Target, a xylose isomerase-like TIM barrel domain-containing protein from a Verrucomicrobiota bacterium (possibly one domain of it): MLDEIAAPHVGYWHDMGHIQIKENLGFLDHAEWLRTIAHRTIGCHMQDVNWPGQDHQPPFLGDMKLEPLTRLLPENCQIVWELSPRLSSEEVIQSRGIWKERFGE

Starting antibody Fv: VH: EVQLLESGGGLVQPGGSLRLSCAASGISIFDYYYMYWVRQAPGKGLEWIGSIFSGSRTVTYYADSAKGRFTISRDNSKNTLYLQMNSLRAEDTAVYYCARDLGYYSGNDLLWGQGTLVTVSS VL: DIQMTQSPSSLSASVGDRVTITCQASESIRPAFLAWYQQKPGKAPKLLIYRASSLQSGVPSRFSGSGSGTDFTLTISSLQPEDFATYYCQQSSPSSPYWLTFGGGTKVEIK

Predicted starting complex, target first:
């Protein structure tokens, strides 16, 4: 009898802004990274980025084509929004509205 | 070497139906990229018709001019995108292009097919 | 809906002329979502400029783009015979109900 003990998977949390900034600087391909790491991804710090490095922007109101990248996340991925405390209520409402339209949440 | 080739265009009477195909070659996957249909009436500009994205689930979007009449679908086993057009009208006469995103960041480079002509006329 | 109004609708110019084409959005859009395309008769559109001002690989440096907010410009610094074409601006802002919106086009004729 062999009891094969599978090593526990180390969970990866994807930082949407940090990785986009690395892509903007020419260090990697964001979509290819997401595909490569998908089997280990359990969560995502969600944000948008204004070119080239201004992060913590509300989703869909920055410079990223965010929807395709977000759809590369695993189906059960936890998504946590990383919003600037300087955002107006109108910006938050607009961002959440687009999100609900695209992802139904 | 990546190529999109539209087919299925032709002459059709008003009220008729037509299915356009967009065969991809040199690409092993359609998944996780947006695909588009864009049309151009003779002597007119470019008009977006709809989009499709297939990942863990499929999402489609349509222009108002296409909603309820046109349906975008795909067959991964044939590496082919489809546009089903029903209840065709004279104003649907156009060259129909398929296109594919080549990247995920804003200002995307699109790969375009060469187009297929649809003529809706009595 | 975001409308893209392009002007002029057509123009004629001589080889060597500076040509300016404008595109106005009905509401503010981020430059990241604005592109310019060239289309020659019988051909699919070809990307020239993305992010409003970034030159696509393989496109001659006589083409440039600028603008922000609602007003965007494509410039050809010294028109060449091969630049006979129709030019389109295109936006893909996620706040728009349409994924892609094209301007009406500007036909450039060489004298």
């Amino acid at each position: 009898m062999l009891d094969e003990i599978a090593a526990p998977h180390v969970g990866y949390w994807h930082d949407m802004g940090h990785i986009q900034i690395k892509e903007n600087l020419g260090f990697l391909d964001h979509a290819e990274w997401l595909r490569t790491i998908a089997h280990r991804t359990i969560g995502c710090h969600m944000q948008d980025v204004n070119w080239p490095g201004q992060d913590h922007q509300p989703p869909f109101l920055g410079d990223m084509k965010l929807e395709p990248l977000t759809r590369l996340l695993p189906e059960n991925c936890q998504i946590v929004w990383e919003l600037s405390p300087r955002l107006s209520s109108e910006e938050v409402i607009q961002s959440r509205g687009i999100w609900k339209e695209r992802f139904g949440e | 070497e990546v190529q999109l080739l539209e087919s299925g265009g032709g002459l059709v009477q008003p009220g008729g139906s037509l299915r356009l195909s967009c065969a991809a070659s040199g690409i092993s996957i359609f998944d996780y990229y947006y695909m588009y249909w864009v049309r151009q009436a003779p002597g007119k500009g470019l008009e977006w018709i709809g989009s499709i994205f297939s990942g863990s689930r499929t999402v489609t979007y349509y222009a108002d001019s296409a909603k309820g009449r046109f349906t975008i679908s795909r067959d991964n086993s044939k590496n082919t995108l489809y546009l089903q057009m029903n209840s065709l009208r004279a104003e649907d006469t156009a060259v129909y292009y398929c296109a594919r995103d080549l990247g995920y960041y804003s200002g995307n480079d699109l790969l375009w097919g060469q187009g297929t002509l649809v003529t809706v006329s009595s | 809906d975001i409308q893209m109004t392009q002007s002029p609708s057509s123009l004629s110019a001589s080889v060597g002329d500076r040509v300016t084409i404008t595109c106005q959005a009905s509401e503010s859009i981020r430059p990241a979502f604005l592109a310019w395309y060239q289309q020659k008769p019988g051909k699919a559109p070809k990307l020239l400029i993305y992010r409003a001002s970034s030159l696509q690989s393989g496109v001659p440096s006589r083409f440039s783009g600028s603008g922000s907010g609602t007003d965007f410009t494509l410039t050809i610094s010294s028109l060449q015979p091969e630049d006979f074409a129709t030019y389109y601006c295109q936006q893909s802002s996620p706040s728009s109900p349409y994924w892609l919106t094209f301007g009406g086009g500007t036909k450039v004729e060489i004298k």

The site combined target loops bearing N50, W51 and F60 through K65 with helical surfaces bearing A31, E67 through L72, and R102. The heavy chain mainly covered K65 through L72, while the light chain lay mostly against the loops and R102. Residues are numbered sequentially along each chain, not by an antibody scheme. All structures here were modeled, so every effect on binding is a prediction rather than a measurement.

## Trial 1

Light I29V/F33Y/W99R was predicted to weaken binding greatly. In the starting design, light F33 rested against target D63 and M64, light W99 lay against target E67 and R102, and light I29 made no lasting contact. Arginine at 99 may have been repelled by R102, but the variant could not be placed reliably on the target, leaving the cause open.

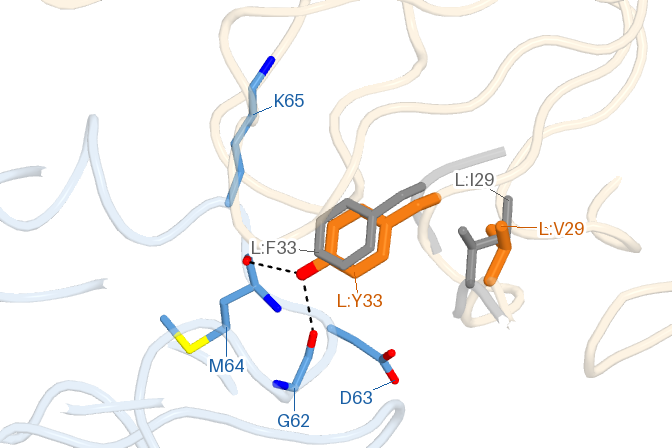
Light F33Y and I29V near target G62, D63, M64 and K65, with old side chains in gray, new ones in orange and target residues in blue. The close-ups each come from a single predicted structure, whose polar contacts are dashed; the text goes by what most predictions agree on, which may be fewer bonds.

## Trial 2

Light S96T left predicted binding essentially unchanged. The CDR-L3 serine had only grazed target R102, whereas the threonine variant made a backbone hydrogen bond to it. Heavy Y104 meanwhile lost contact with target A31, perhaps offsetting the gain. The mutation was not kept.

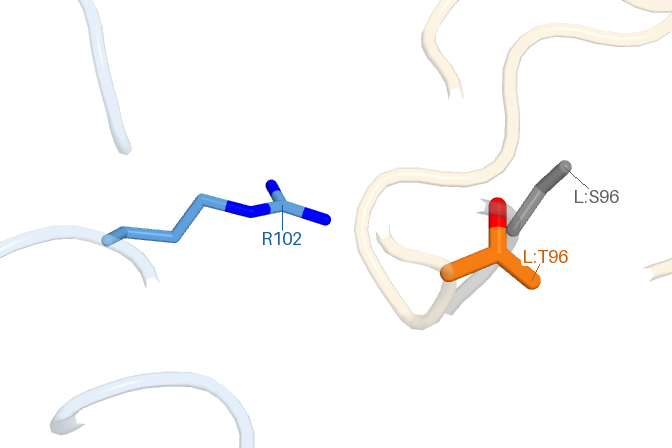
Light S96T beside target R102.

## Trial 3

Light P94W was predicted to weaken binding severely. The proline had nestled against target F60 and made a backbone hydrogen bond to target R102. No dependable complex emerged with tryptophan. Proline restricts backbone motion, so the mutation may have both loosened CDR-L3 and crowded the site.

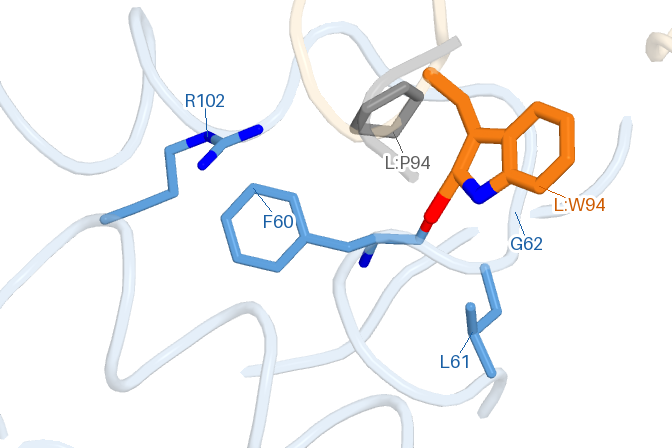
Light P94W with target F60, L61, G62 and R102.

## Trial 4

A large loss of binding was predicted for heavy V59E with light R51E/S96G. Heavy V59 had leaned on target R71, and light R51 on target W51. Although glutamate could in principle pair with R71, the variant's placement was uncertain, and the three mutations could not be judged separately.

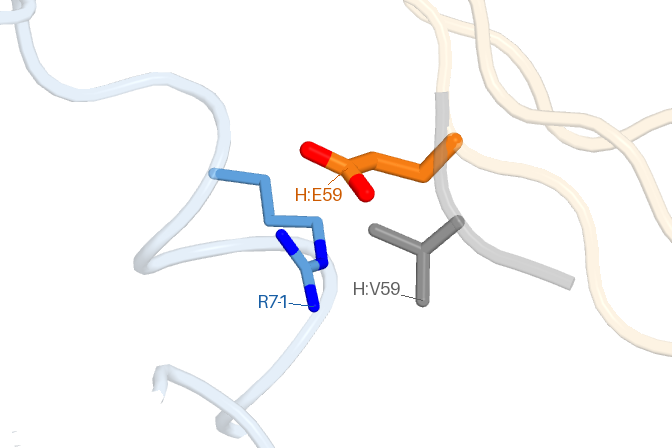
Heavy V59E beside target R71.

## Trial 5

Light A32G was predicted to weaken binding. The CDR-L1 alanine had touched target D63, and the glycine variant found no clear binding position. Removing one methyl group probably cost both a close fit and some loop rigidity.

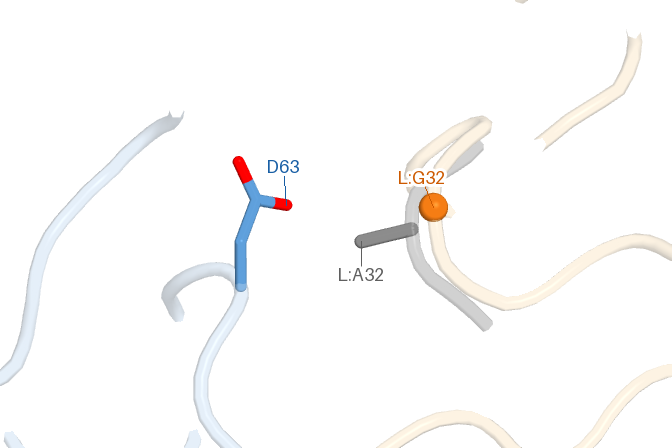
Light A32G beside target D63.

## Trial 6

Heavy Y104I with light R30K/R51E was also expected to weaken binding. Heavy I104 retained the tyrosine's contacts with target A31 and P68 but not L69. Light K30 still hydrogen-bonded to target N50 and touched G62, but lacked the arginine's salt bridge to D63. Light E51 no longer engaged target W51, and heavy D101 lost its salt bridge to target K65. Any of these losses could have contributed.

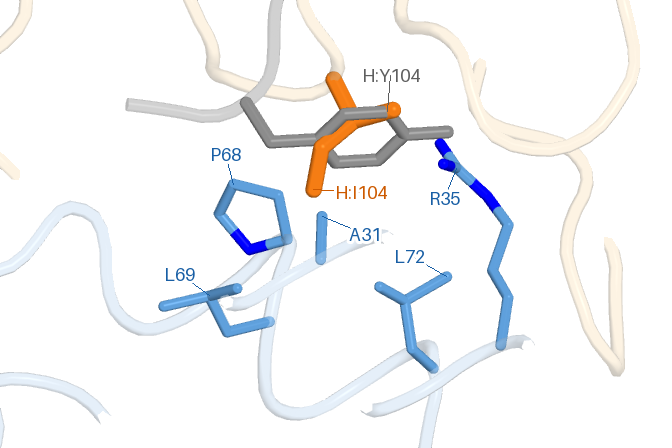
Heavy Y104I with target A31, R35, P68, L69 and L72, the old binder overlaid on the new pose.

## Trial 7

Heavy Y36F/Y105A with light P94T was predicted to weaken binding. Without its hydroxyl, heavy F36 could not hydrogen-bond to target K65. Heavy Y105 had spread across target Q20, W51, D63 and M64, whereas alanine met only E23. Light T94 stayed against target F60 but lost the backbone bond to R102. Added contact between light R30 and target D63 apparently did not compensate.

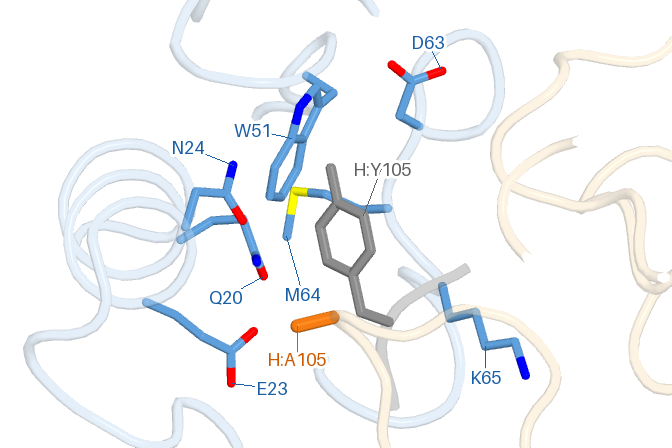
Heavy Y105A with target Q20, E23, N24, W51, D63, M64 and K65.

## Trial 8

With heavy Y34F and light R30K/P94R, predicted binding fell sharply. Heavy Y34 had hydrogen-bonded to target E67, which a phenylalanine side chain cannot do. The light mutations disturbed the residues holding target D63 and F60, and may have brought a positive charge close to R102. These remained conjectures, since the modeled complex was unreliable.

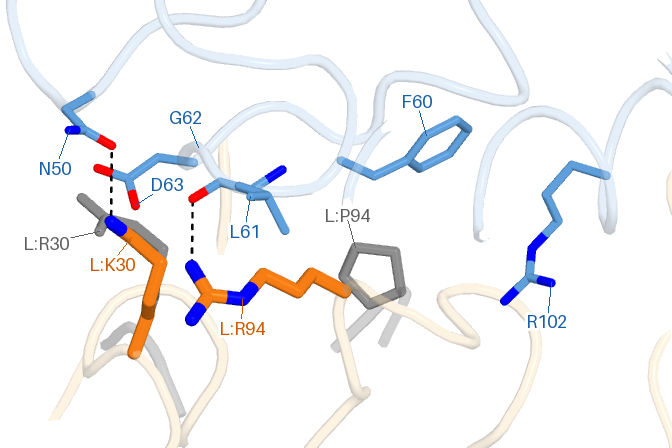
Light R30K and P94R with target N50, F60, L61, G62, D63 and R102.

## Trial 9

Heavy Y33F/F53W/S106Y was predicted to weaken binding markedly. Of the original residues, only heavy F53 had consistently touched the target, at P68 and R71. Larger rings at 53 and 106 may have crowded the interface, but there was no trustworthy structure to confirm this.

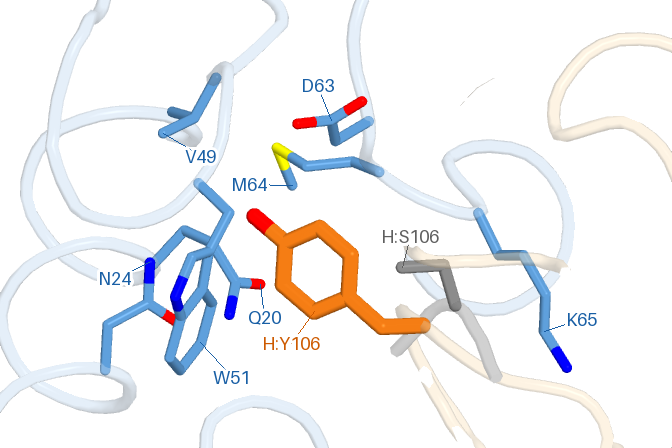
Heavy S106Y with target Q20, N24, V49, W51, D63, M64 and K65.

## Trial 10

Heavy F53K/D101Q/Y105M gave much weaker predicted binding. The mutations removed two aromatic rings from the interface and neutralized the aspartate paired with target K65. Lysine at 53 might also have been repelled by target R71. The variant settled into no convincing arrangement, so its contacts could not be assessed.

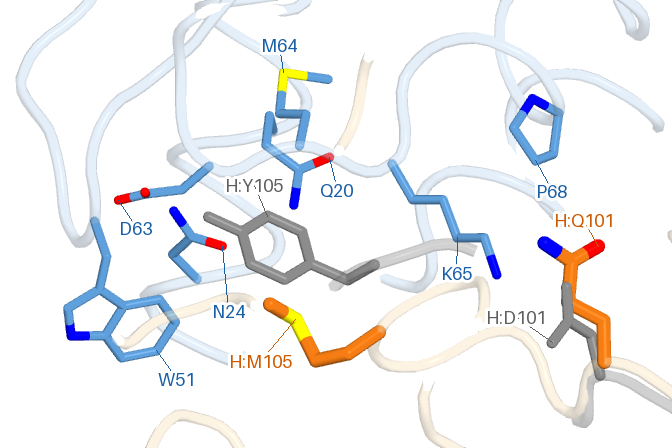
Heavy Y105M and D101Q with target Q20, N24, W51, D63, M64, K65 and P68, the variant overlaid on the earlier design's pose.

## Trial 11

Heavy G107S was predicted to strengthen binding. The CDR-H3 glycine had made no persistent contact, while serine sat against target K65. A small polar side chain plausibly filled space beside the lysine and restrained the loop. This variant became the best design so far.

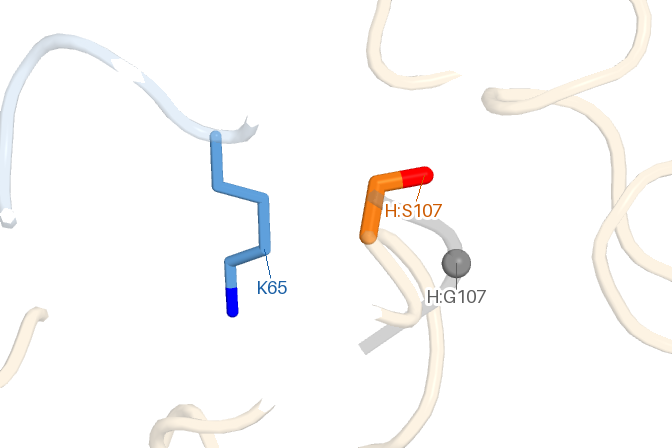
Heavy G107S beside target K65.

## Trial 12

Light F33Y/P94S/P97Y was predicted to weaken binding greatly relative to the G107S design. Light F33 had covered target D63 and M64, light P94 had met F60 and R102, and light P97 had brushed E101 and R102. The variant's position was unresolved. Losing two prolines may have left CDR-L3 too flexible, though F33Y could also have contributed.

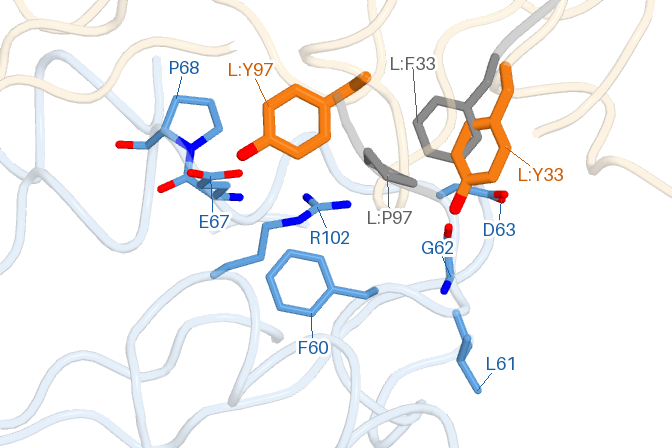
Light P97Y and F33Y with target F60, L61, G62, D63, E67, P68 and R102, the variant overlaid on the earlier design's pose.

## Trial 13

Light P94S alone was expected to weaken binding. Serine kept the contact with target F60 and added hydrogen bonds to D48 and the backbone of M64. Backbone bonding to target R102 disappeared at light 94 and 96 and appeared at light S95. The new bonds did not account for the decline, which suggested that proline's value lay in shaping the loop.

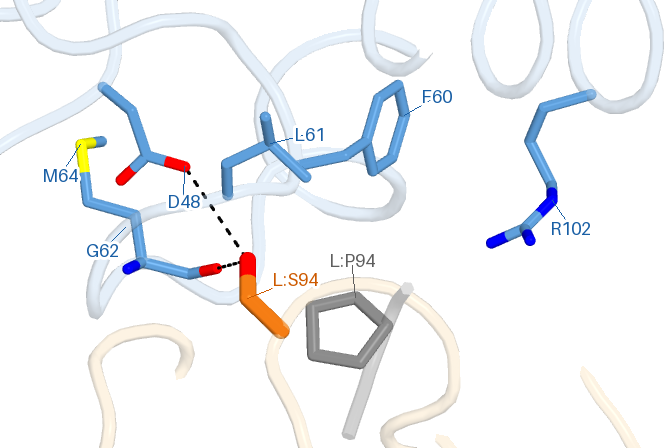
Light P94S with target D48, F60, L61, G62, M64 and R102.

## Trial 14

Heavy Y32G/D101Y/N108D was predicted to strengthen binding. Heavy 32 exchanged its contact with target L72 for a backbone hydrogen bond to R35, and neighboring heavy Y33 came to rest against R35 too. Heavy Y101 lay on target P68 instead of pairing with K65, but the previously unengaged heavy 108, now aspartate, took over that salt bridge. Framework heavy Y61 also bonded to the backbone of target R102.

The gain may have come from engaging R35 while keeping K65 paired. All three mutations joined G107S in the best design so far.

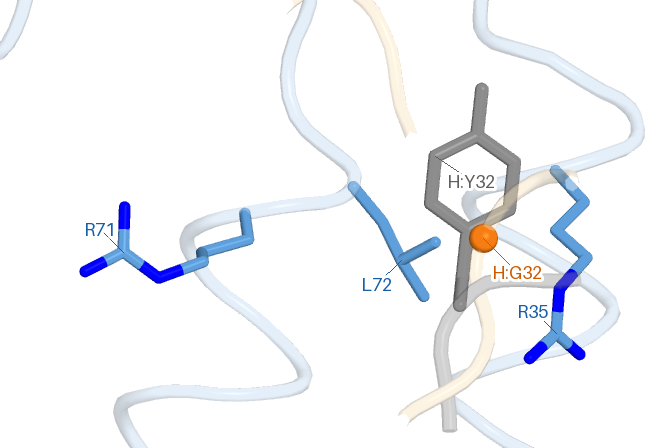
Heavy Y32G with target R35, R71 and L72.

## Trial 15

Predicted binding strengthened again with heavy Y101D/Y104S and light S96T. Heavy Y104 had by then only skimmed target D29, whereas serine hydrogen-bonded to it. The restored heavy D101 left target P68 and just reached R35. Heavy G103 gained a backbone bond to target R35, heavy Y105 met A31, and heavy Y61 traded its R102 bond for packing against E67. Light T96 preserved the backbone bond to target R102.

Since S96T had been neutral earlier, a better-seated CDR-H3 was the likelier explanation, though no mutation was isolated in this background. All three were carried forward.

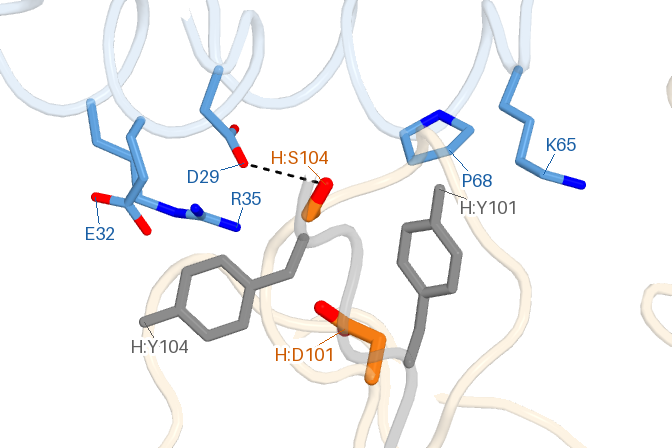
Heavy Y104S and Y101D with target D29, E32, R35, K65 and P68.

## Trial 16

Heavy R57M/G103A/Y105F was predicted to weaken binding. Methionine at 57 removed a positive charge near target R71 but had little contact with E75, where arginine had rested. Heavy A103 lacked the backbone bond to target R35. Heavy 105 moved from target A31, K65, P68 and L69 to N24, W51 and D63, with a backbone bond to E23.

Heavy D101 regained its salt bridge to target K65, and heavy Y34 and light P97 added packing. However, heavy S104 let go of target D29, heavy F53 of L72, and heavy Y61 no longer lay against E67. CDR-H3 appeared to have shifted unfavorably, and the mutations were dropped.

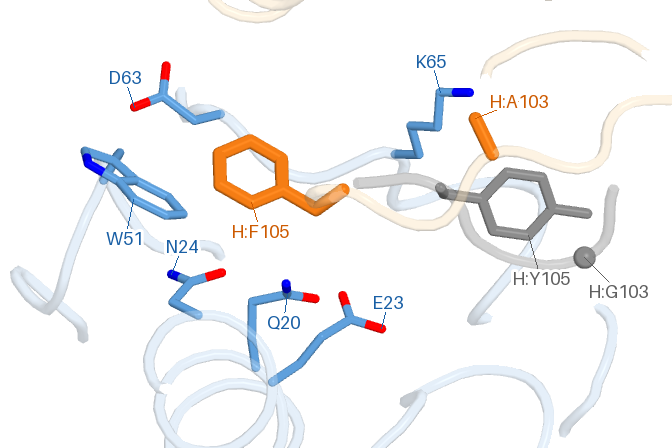
Heavy Y105F and G103A with target Q20, E23, N24, W51, D63 and K65, the old binder overlaid on the new pose.

## The final design

The best design overall came from trial 15 and carried heavy Y32G/Y104S/G107S/N108D and light S96T. It had a confidently modeled interface and was predicted to bind far more strongly than the start.

Final sequences: VH: EVQLLESGGGLVQPGGSLRLSCAASGISIFDGYYMYWVRQAPGKGLEWIGSIFSGSRTVTYYADSAKGRFTISRDNSKNTLYLQMNSLRAEDTAVYYCARDLGSYSSDDLLWGQGTLVTVSS VL: DIQMTQSPSSLSASVGDRVTITCQASESIRPAFLAWYQQKPGKAPKLLIYRASSLQSGVPSRFSGSGSGTDFTLTISSLQPEDFATYYCQQSSPSTPYWLTFGGGTKVEIK

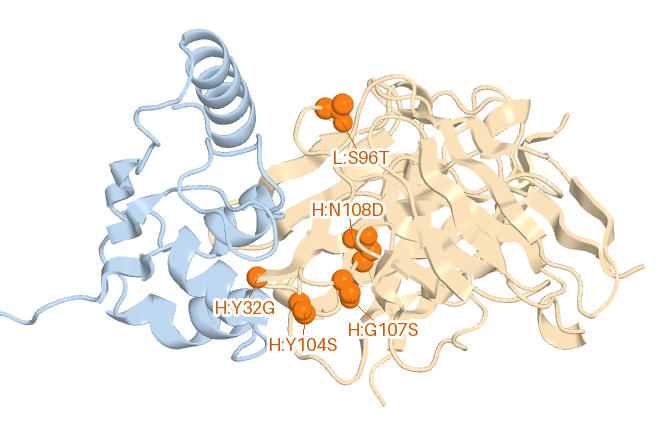
The final complex, with the target in pale blue, the binder in pale orange and side chains that differ from the start as orange spheres.

## What the target wants from a binder

The predictions favored aromatic side chains along the target helix from E67 to L72: heavy Y34, F53, Y61 and Y105, with the hydroxyls of Y34 and Y61 bonding to E67 and R71. They favored an acidic partner for target K65, finally heavy D108, with serine at heavy 107. Near target R35 and D29, the favored combination was small residues: heavy G32 and G103 bonding through their backbones, and heavy S104 through its hydroxyl.

On the light chain, the models favored arginine at 30 to pair with target D63, alanine at 32 and phenylalanine at 33 against the same loop, and proline at 94 against F60. Light R51 on target W51 and light W99 on E67 and P68 completed the surface.

The clearest changes to avoid were replacing light P94 and trimming light A32 to glycine. Variants that replaced heavy F53 or Y105, or light R30, F33, R51 or W99, also had weaker predicted binding, although those mutations were only tried in combination.